Scientist: A lone cysteine sits among the helical residues of this site, on a LysR family transcriptional regulator from Burkholderiaceae. The binder is a nanobody, numbered sequentially rather than by an antibody scheme.

The target sequence is MPPIDWSHLRYILAVARGGGYAGAGRRLNVDPTVVRRRIRAIESALCFKLFQRALDGRLHPTKACEEVISRAEIVEAQISCLSATVKGLDAQ

The starting nanobody is DVQLVESGGGLVQPGGSLRLSCAASESDFSTYGMAWYRQGPGEQRELVAVISSSGLINYADSVKGRFTISRDNAKNMVYLLMSNLRPEDTAVYYCNRGDGQPWGQGTQVTVSS

The two are predicted to dock like this:
Amino acid sequence: MPPIDWSHLRYILAVARGGGYAGAGRRLNVDPTVVRRRIRAIESALCFKLFQRALDGRLHPTKACEEVISRAEIVEAQISCLSATVKGLDAQ
Amino acid sequence: DVQLVESGGGLVQPGGSLRLSCAASESDFSTYGMAWYRQGPGEQRELVAVISSSGLINYADSVKGRFTISRDNAKNMVYLLMSNLRPEDTAVYYCNRGDGQPWGQGTQVTVSS
């Protein structure tokens, strides 16, 4: 099983924040069918569901997915500090 | 349109305390992790503390045991309680979701005798 990477986490966060594949697609500037396909592939590789459909028709994270989301949010916050290194390179 | 407003900074003596506040304007506040960052004179912006949407917390080593991050989802607020302040804590402090949203103006904390 390939390791989870930040690309996978970005898709998971986008679906959680967008309440579905369409909202995630807008956030990522990607077609909703691509988002669905990638989420399904991740779920298949992990052998558990990340999202379940609620009565309002929106996708909600499963309990397992909530743990992934919390840790992904910490990684996301740390990544936001990296832009200063690129600024140093652009000074050339 | 997301707006984050930092407040509570000021001038304090070493060993003193301050509480910073961050007010968010969006209705989906509770679905995001929130973090405090700081930028000292001539330094790069650094992560100070992060609290996830579920309440999982992580601190920079330099502030562990002295700073406490918390959130109030009913009020759309994030706080940073800073205790036992040192001159090296002098910086502009920012709160942000870390997801590429614009930075606010920040709030200045100055620790000096």

How do they meet?

Colleague: The structures and binding effects are all predictions and may be mistaken. The binder's framework Tyr37 lies against that cysteine, Cys81, and hydrogen bonds to the target's Ala77 backbone, while Leu47 covers Ala77 and Gln78. CDR2 lines the target's Ser70, Glu73 and Ile74, and Tyr32 in CDR1 reaches its Arg17 and Arg27.

Scientist: The first round makes two swaps, T31H and D99I. The binder's Thr31 only grazes the target's Arg17 and Glu73, and Asp99 in CDR3 brushes Arg17 and Glu76. What happens?

Colleague: The pair is expected to enhance affinity and becomes the template, the design that further swaps build on. His31 makes a backbone hydrogen bond to Arg17, while Ile99 packs against Glu76 and bonds through its backbone to Ser80. Removing a negative charge beside Glu76 may help, though neither swap is isolated here.

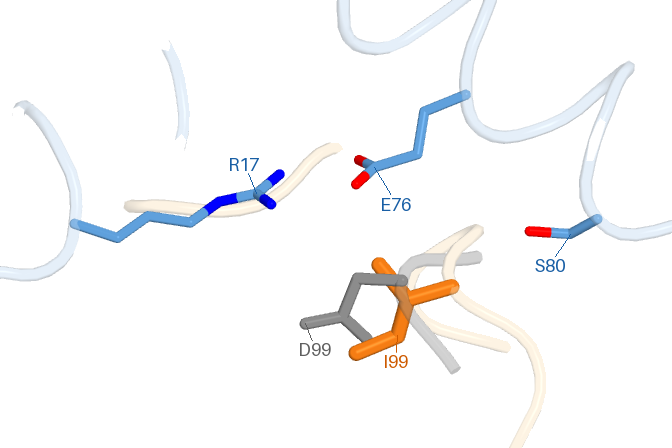
D99I with target residues Arg17, Glu76 and Ser80, showing the old side chain in gray, the new in orange and the target's residues in blue. The close-ups each come from a single predicted structure, whose polar contacts are dashed; only those that persist from model to model count as bonds in the text.

Scientist: What about S54D in CDR2, where the serine hydrogen bonds to the target's Ser70?

Colleague: That is predicted to impair binding, so the serine stays. Asp54 keeps the bond, but probably pays for bringing a negative charge near the target's Glu66.

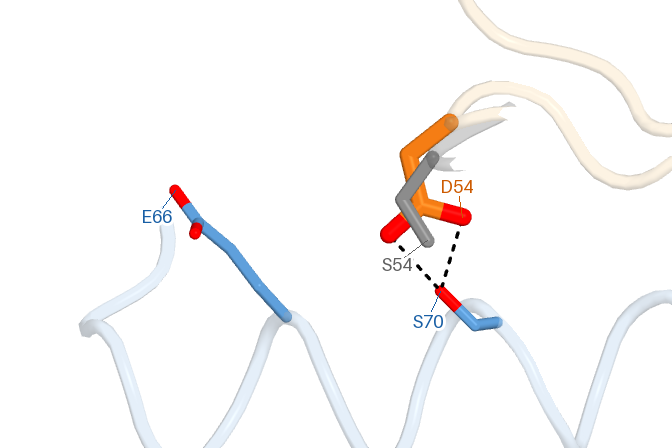
S54D beside the target's Glu66 and Ser70.

Scientist: The binder's Ser52 both touches Ser70 and hydrogen bonds to it. How does S52Q fare?

Colleague: It is predicted to be severely damaging and is dropped. No reliable bound structure emerges, so I can only infer that glutamine is too long for a spot this close to the helix.

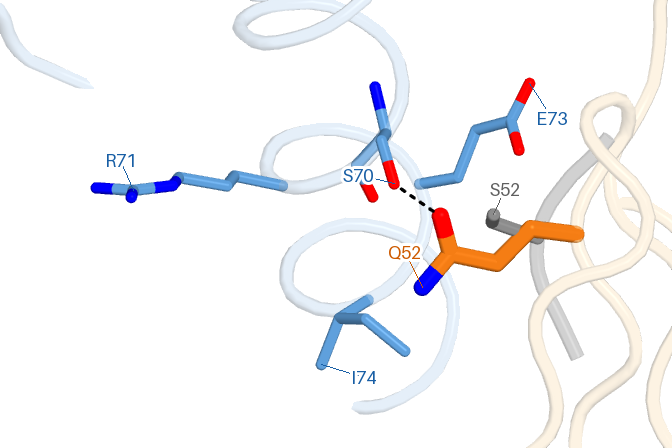
S52Q with the target's Ser70, Arg71, Glu73 and Ile74.

Scientist: Next come I57Q and G98Y together. Ile57 in CDR2 has no lasting target contact, and Gly98 in CDR3 makes a backbone bond to the target's Ser80.

Colleague: They are expected to reduce affinity sharply, and the template stands. Gln57 still makes no stable contact. Tyr98 lies on Glu76 without the Ser80 bond, and the binder's His31 loses its bond to Arg17, although its Gly33 gains one to Glu73 and Ile99 packs on Ser80. The bulky ring may shift the fit, but the glutamine could also contribute.

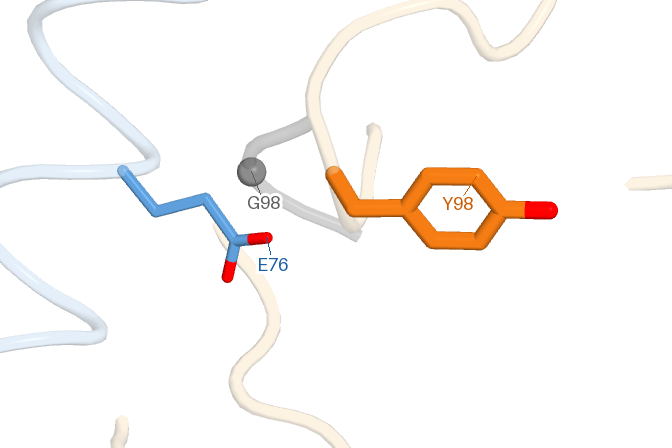
G98Y by the target's Glu76, with the old binder laid onto the new pose.

Scientist: And G98T alone, replacing the same glycine bonded to Ser80?

Colleague: This is predicted to boost binding and joins the template. Thr98 keeps the backbone bond, nestles against the target's Glu73, Glu76 and Ala77, and hydrogen bonds to Glu76. The binder's Gly33 gains a backbone bond to Glu73, while Leu56 slips off Arg71. Threonine seems to fill a small gap while offering the acid a hydroxyl.

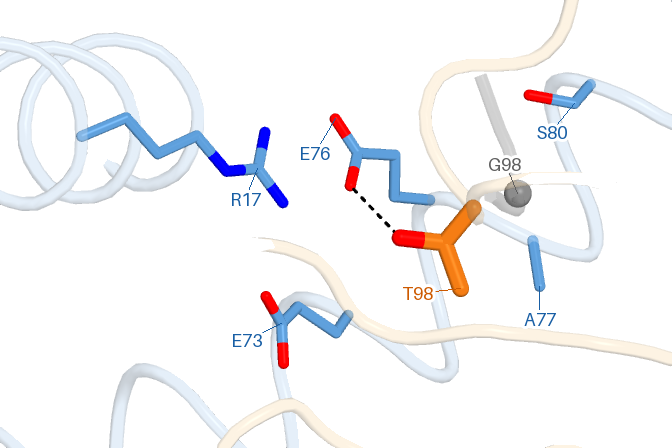
G98T among the target's Arg17, Glu73, Glu76, Ala77 and Ser80.

Scientist: Now G33Y in CDR1 with G100V in CDR3. These glycines make backbone bonds to the target's Glu73 and Ser80, respectively.

Colleague: The combination is predicted to diminish binding greatly, and both glycines stay. The complex cannot be modelled with confidence. Either new side chain might crowd a close backbone approach.

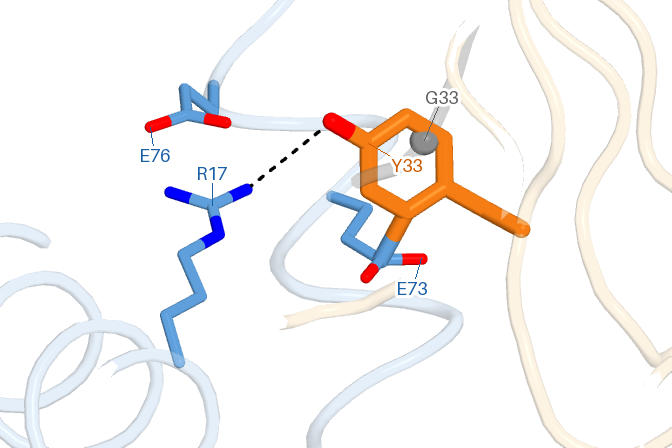
G33Y with the target's Arg17, Glu73 and Glu76.

Scientist: The binder's Val50, in CDR2, rests on the target's Ile74 and Ala77. What does V50Y do?

Colleague: It is predicted to be tolerated, with no clear gain, so valine remains. Tyr50 spreads over Ser70, Glu73 and Ile74 and bonds to Glu73. The binder's Arg45 also reaches Ala84, and Leu56 reaches Glu66 and Glu67. However, its His31, Tyr37 and Ser52 lose their hydrogen bonds, so gains and losses appear to cancel.

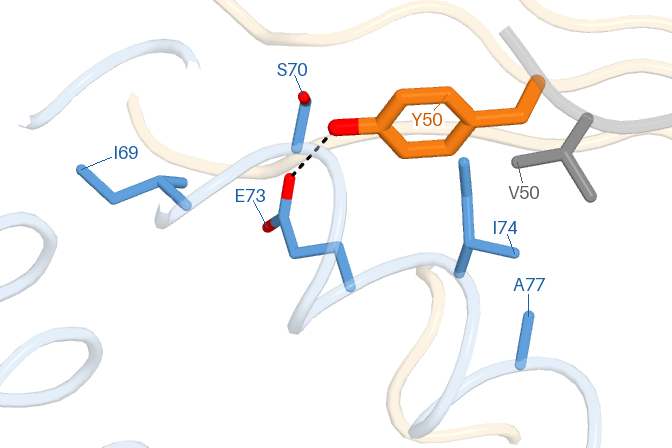
V50Y with the target's Ile69, Ser70, Glu73, Ile74 and Ala77.

Scientist: Take L56R with T98G. Leu56 in CDR2 touches the target's Ser70, and Thr98 contacts Glu73, Glu76, Ala77 and Ser80.

Colleague: Together they are expected to reduce affinity, and neither is kept. Arg56 forms a salt bridge with Glu67 and packs on Ser70 and Ile74, but sits near the target's similarly charged Arg71. Gly98 retains only the Ser80 bond. The binder's Ile99 gains contact with Trp6 and Ile79, while Asn58 leaves Ile74 and Gly33 and Gly100 lose their bonds. Giving up the threonine plausibly costs something, which leaves the arginine's own effect unclear.

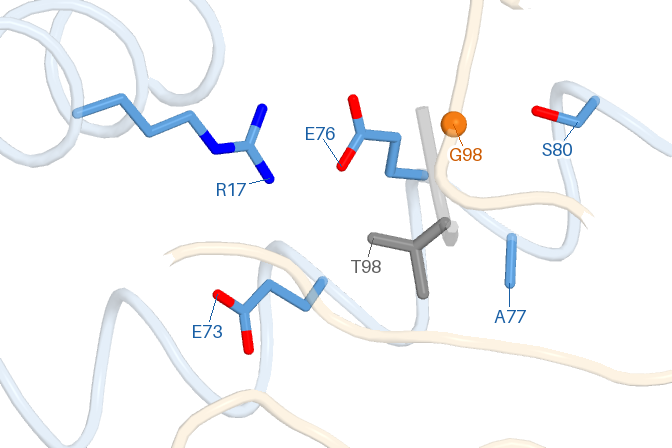
T98G with the target's Arg17, Glu73, Glu76, Ala77 and Ser80.

Scientist: Back to the binder's Ser54 and its hydrogen bond to Ser70. What about S54H?

Colleague: Histidine is predicted to improve binding and enters the template. It gives up that bond and leans on the target's Glu66 and Ile69 instead. Since aspartate keeps the bond yet fares worse, covering this patch without adding negative charge seems to matter more.

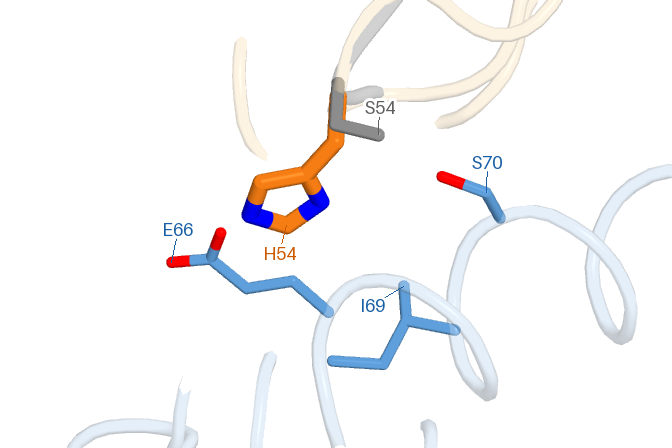
S54H with the target's Glu66, Ile69 and Ser70.

Scientist: Ala35 in CDR1 only skims the target's Ala77. How does A35L compare?

Colleague: It is expected to leave affinity about the same and is not adopted. Leu35 does pack on Ala77, but the binder's Tyr37 loses its bond there, Gln44 leaves Thr85, and Leu56 leaves Ile74. The added bulk apparently trades some contacts for another.

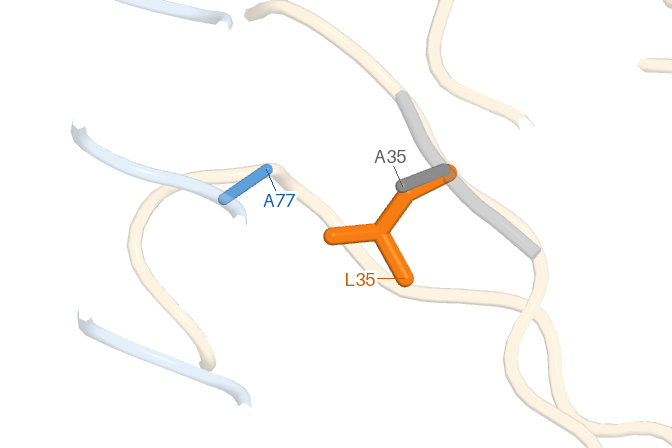
A35L beside the target's Ala77.

Scientist: H31T restores the original residue, where histidine makes a backbone bond to the target's Arg17. Does it matter?

Colleague: The reversal is predicted to be tolerated, with little change, and His31 stays. Thr31 makes the same bond and packs against Arg17, while the binder's Trp103 loses touch with Ala84. A backbone bond needs no particular side chain, and the result suggests that D99I supplies most of the first round's predicted gain.

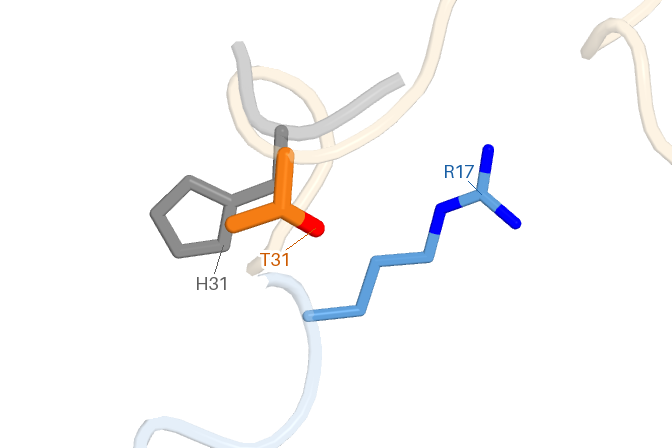
H31T beside the target's Arg17.

Scientist: What about G33H by itself, at the glycine whose backbone bonds to the target's Glu73?

Colleague: It is predicted to impair binding severely and is set aside. No dependable pose is found, perhaps because the ring has no room against the helix.

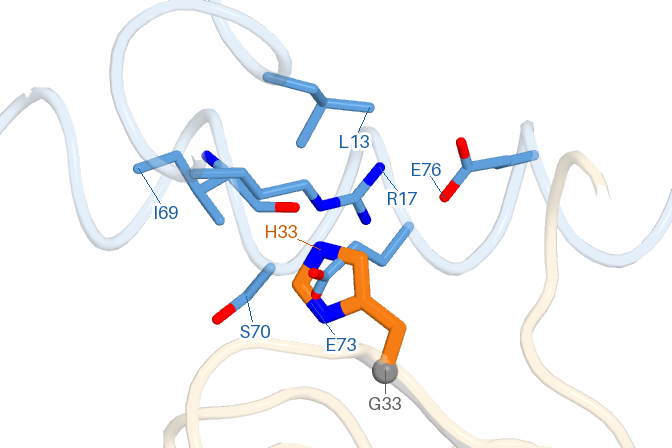
G33H laid onto the earlier design's pose, with the target's Leu13, Arg17, Ile69, Ser70, Glu73 and Glu76.

Scientist: G33R puts a positive charge at that same contact with Glu73. What then?

Colleague: Arginine is expected to reduce affinity greatly, so glycine remains. Again the binder has no convincing placement. An opposite charge presumably cannot help if the side chain does not fit.

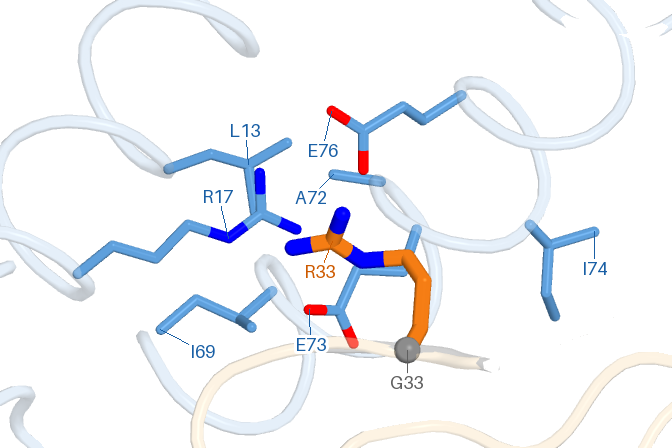
G33R laid onto the earlier design's pose, with the target's Leu13, Arg17, Ile69, Ala72, Glu73, Ile74 and Glu76.

Scientist: Next is G33K with L56Q. Gly33 bonds to Glu73, and in this template Leu56 lies across the target's Ser70, Arg71 and Ile74.

Colleague: The pair is predicted to be highly damaging and is discarded. The model gives no trustworthy arrangement. Lysine could account for that, given the other swaps at Gly33, so we learn little about Gln56.

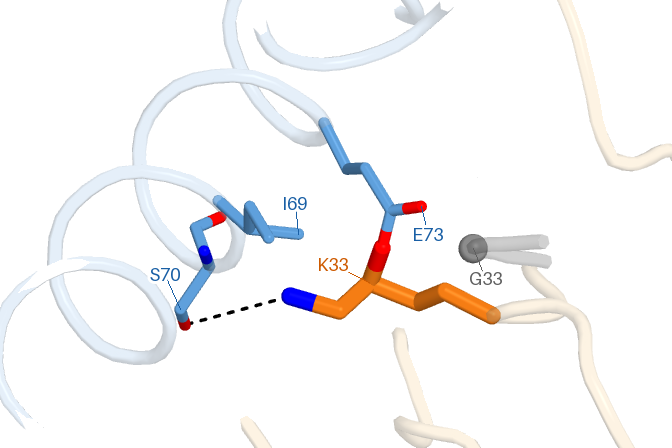
G33K with the target's Ile69, Ser70 and Glu73.

Scientist: And G33Y without a second swap, again at the backbone contact with Glu73?

Colleague: On its own it is predicted to diminish binding drastically, and the template is unchanged. The pose is again uncertain. Tyrosine alone could therefore explain the earlier result with G100V.

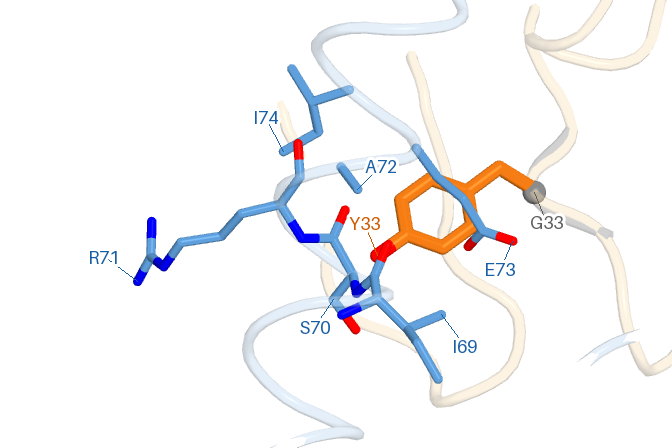
G33Y laid onto the earlier design's pose, with the target's Ile69, Ser70, Arg71, Ala72, Glu73 and Ile74.

Scientist: Asn58 in CDR2 rests against the target's Ile74. How about N58I?

Colleague: Affinity is expected to stay much the same, so asparagine is retained. Ile58 also touches Ile74, but the binder's Val50 no longer does. The extra hydrophobic surface seems merely to redistribute the packing.

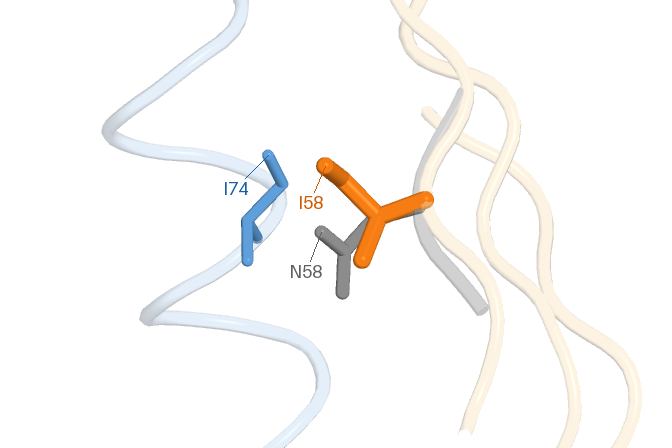
N58I beside the target's Ile74.

Scientist: G33S brings a small side chain to the glycine bonded to Glu73. What is the outcome?

Colleague: Even serine is predicted to impair binding heavily, and it is not kept. Ser33 presses on Glu73 without the backbone bond. The binder's Thr98 loses its packing on Glu73 and Glu76, and Leu56 leaves Ile74, though Ile99 gains Ile79. It appears that even a little bulk here pries neighbouring contacts apart.

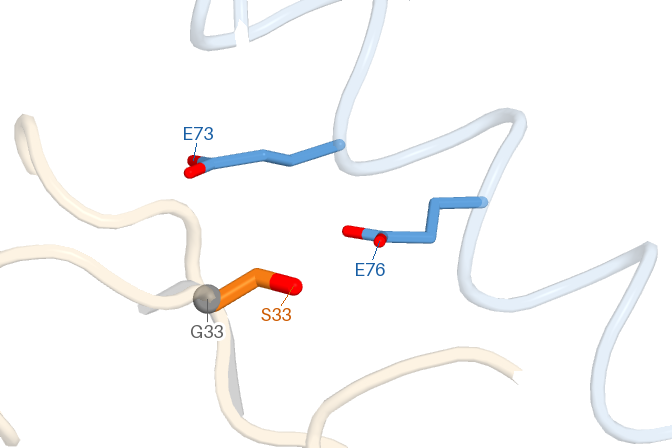
G33S with the target's Glu73 and Glu76.

Scientist: Now G33Y with S53K. Gly33 bonds to the target's Glu73, as does Ser53 in CDR2, through both backbone and side chain.

Colleague: This is expected to reduce affinity steeply and goes no further. No credible complex is modelled. Tyr33 does that alone, so all we can say of lysine is that it offers no rescue.

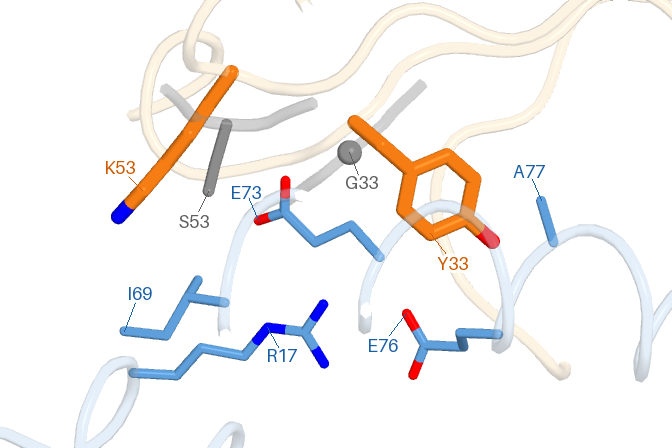
G33Y and S53K with the target's Arg17, Ile69, Glu73, Glu76 and Ala77.

Scientist: What of Y32L with G100F? The binder's Tyr32 packs on Arg17 and hydrogen bonds to Arg27, and Gly100 makes its backbone bond to Ser80.

Colleague: They are predicted to diminish binding, so the template holds. Leu32 still touches Arg17 but has no hydroxyl for Arg27. Phe100 settles on the target's Ser83 without the Ser80 bond, and Ile99 moves its backbone bond from Ser80 to Glu76. The lost bonds may explain the decline, but the two swaps cannot be separated.

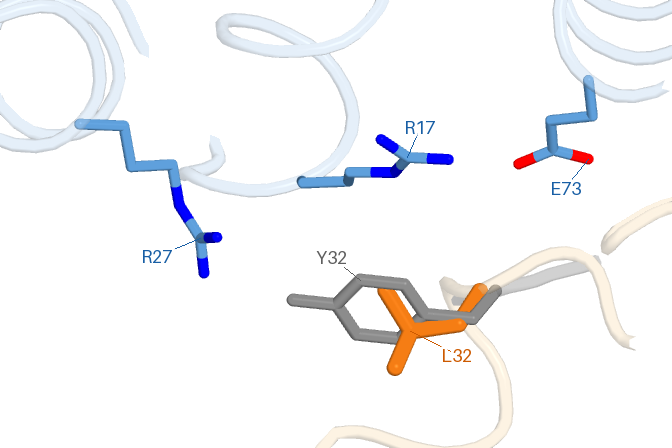
Y32L with the target's Arg17, Arg27 and Glu73.

Scientist: Which design comes out best overall?

Colleague: The template carrying T31H, S54H, G98T and D99I. It is predicted to bind far better than the starting nanobody, with a confidently modelled interface.

Its sequence is DVQLVESGGGLVQPGGSLRLSCAASESDFSHYGMAWYRQGPGEQRELVAVISSHGLINYADSVKGRFTISRDNAKNMVYLLMSNLRPEDTAVYYCNRTIGQPWGQGTQVTVSS

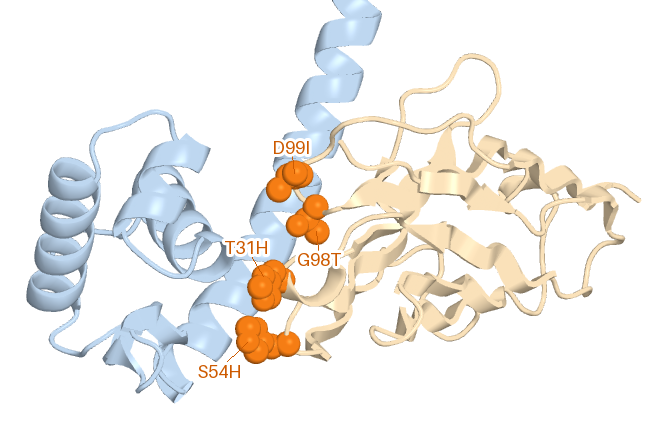
The whole final complex, with the target pale blue, the binder pale orange and the side chains that differ from the start as orange spheres.

Scientist: So what does this target want from a binder?

Colleague: The predictions favor a close fit along the helix from Glu66 to Thr85. On the binder, that means glycine at 33 and small serines at 52 and 53, near the target's Ser70 and Glu73. Threonine suits 98, where it packs and bonds to Glu76, and isoleucine appears preferable to aspartate at 99. The backbone from 98 to 100 holds Ser80. Histidine suits 54, over Glu66 and Ile69.

The binder's Tyr32 links to the target's Arg17 and Arg27, while Tyr37, Leu47, Val50 and Leu56 supply aromatic and aliphatic packing from Ser70 to Cys81. Positions 31, 35, 50 and 58 accept the alternatives tried without clear benefit. The predictions argue against an acid at 54, a long side chain at 52 and, most consistently, any side chain at 33.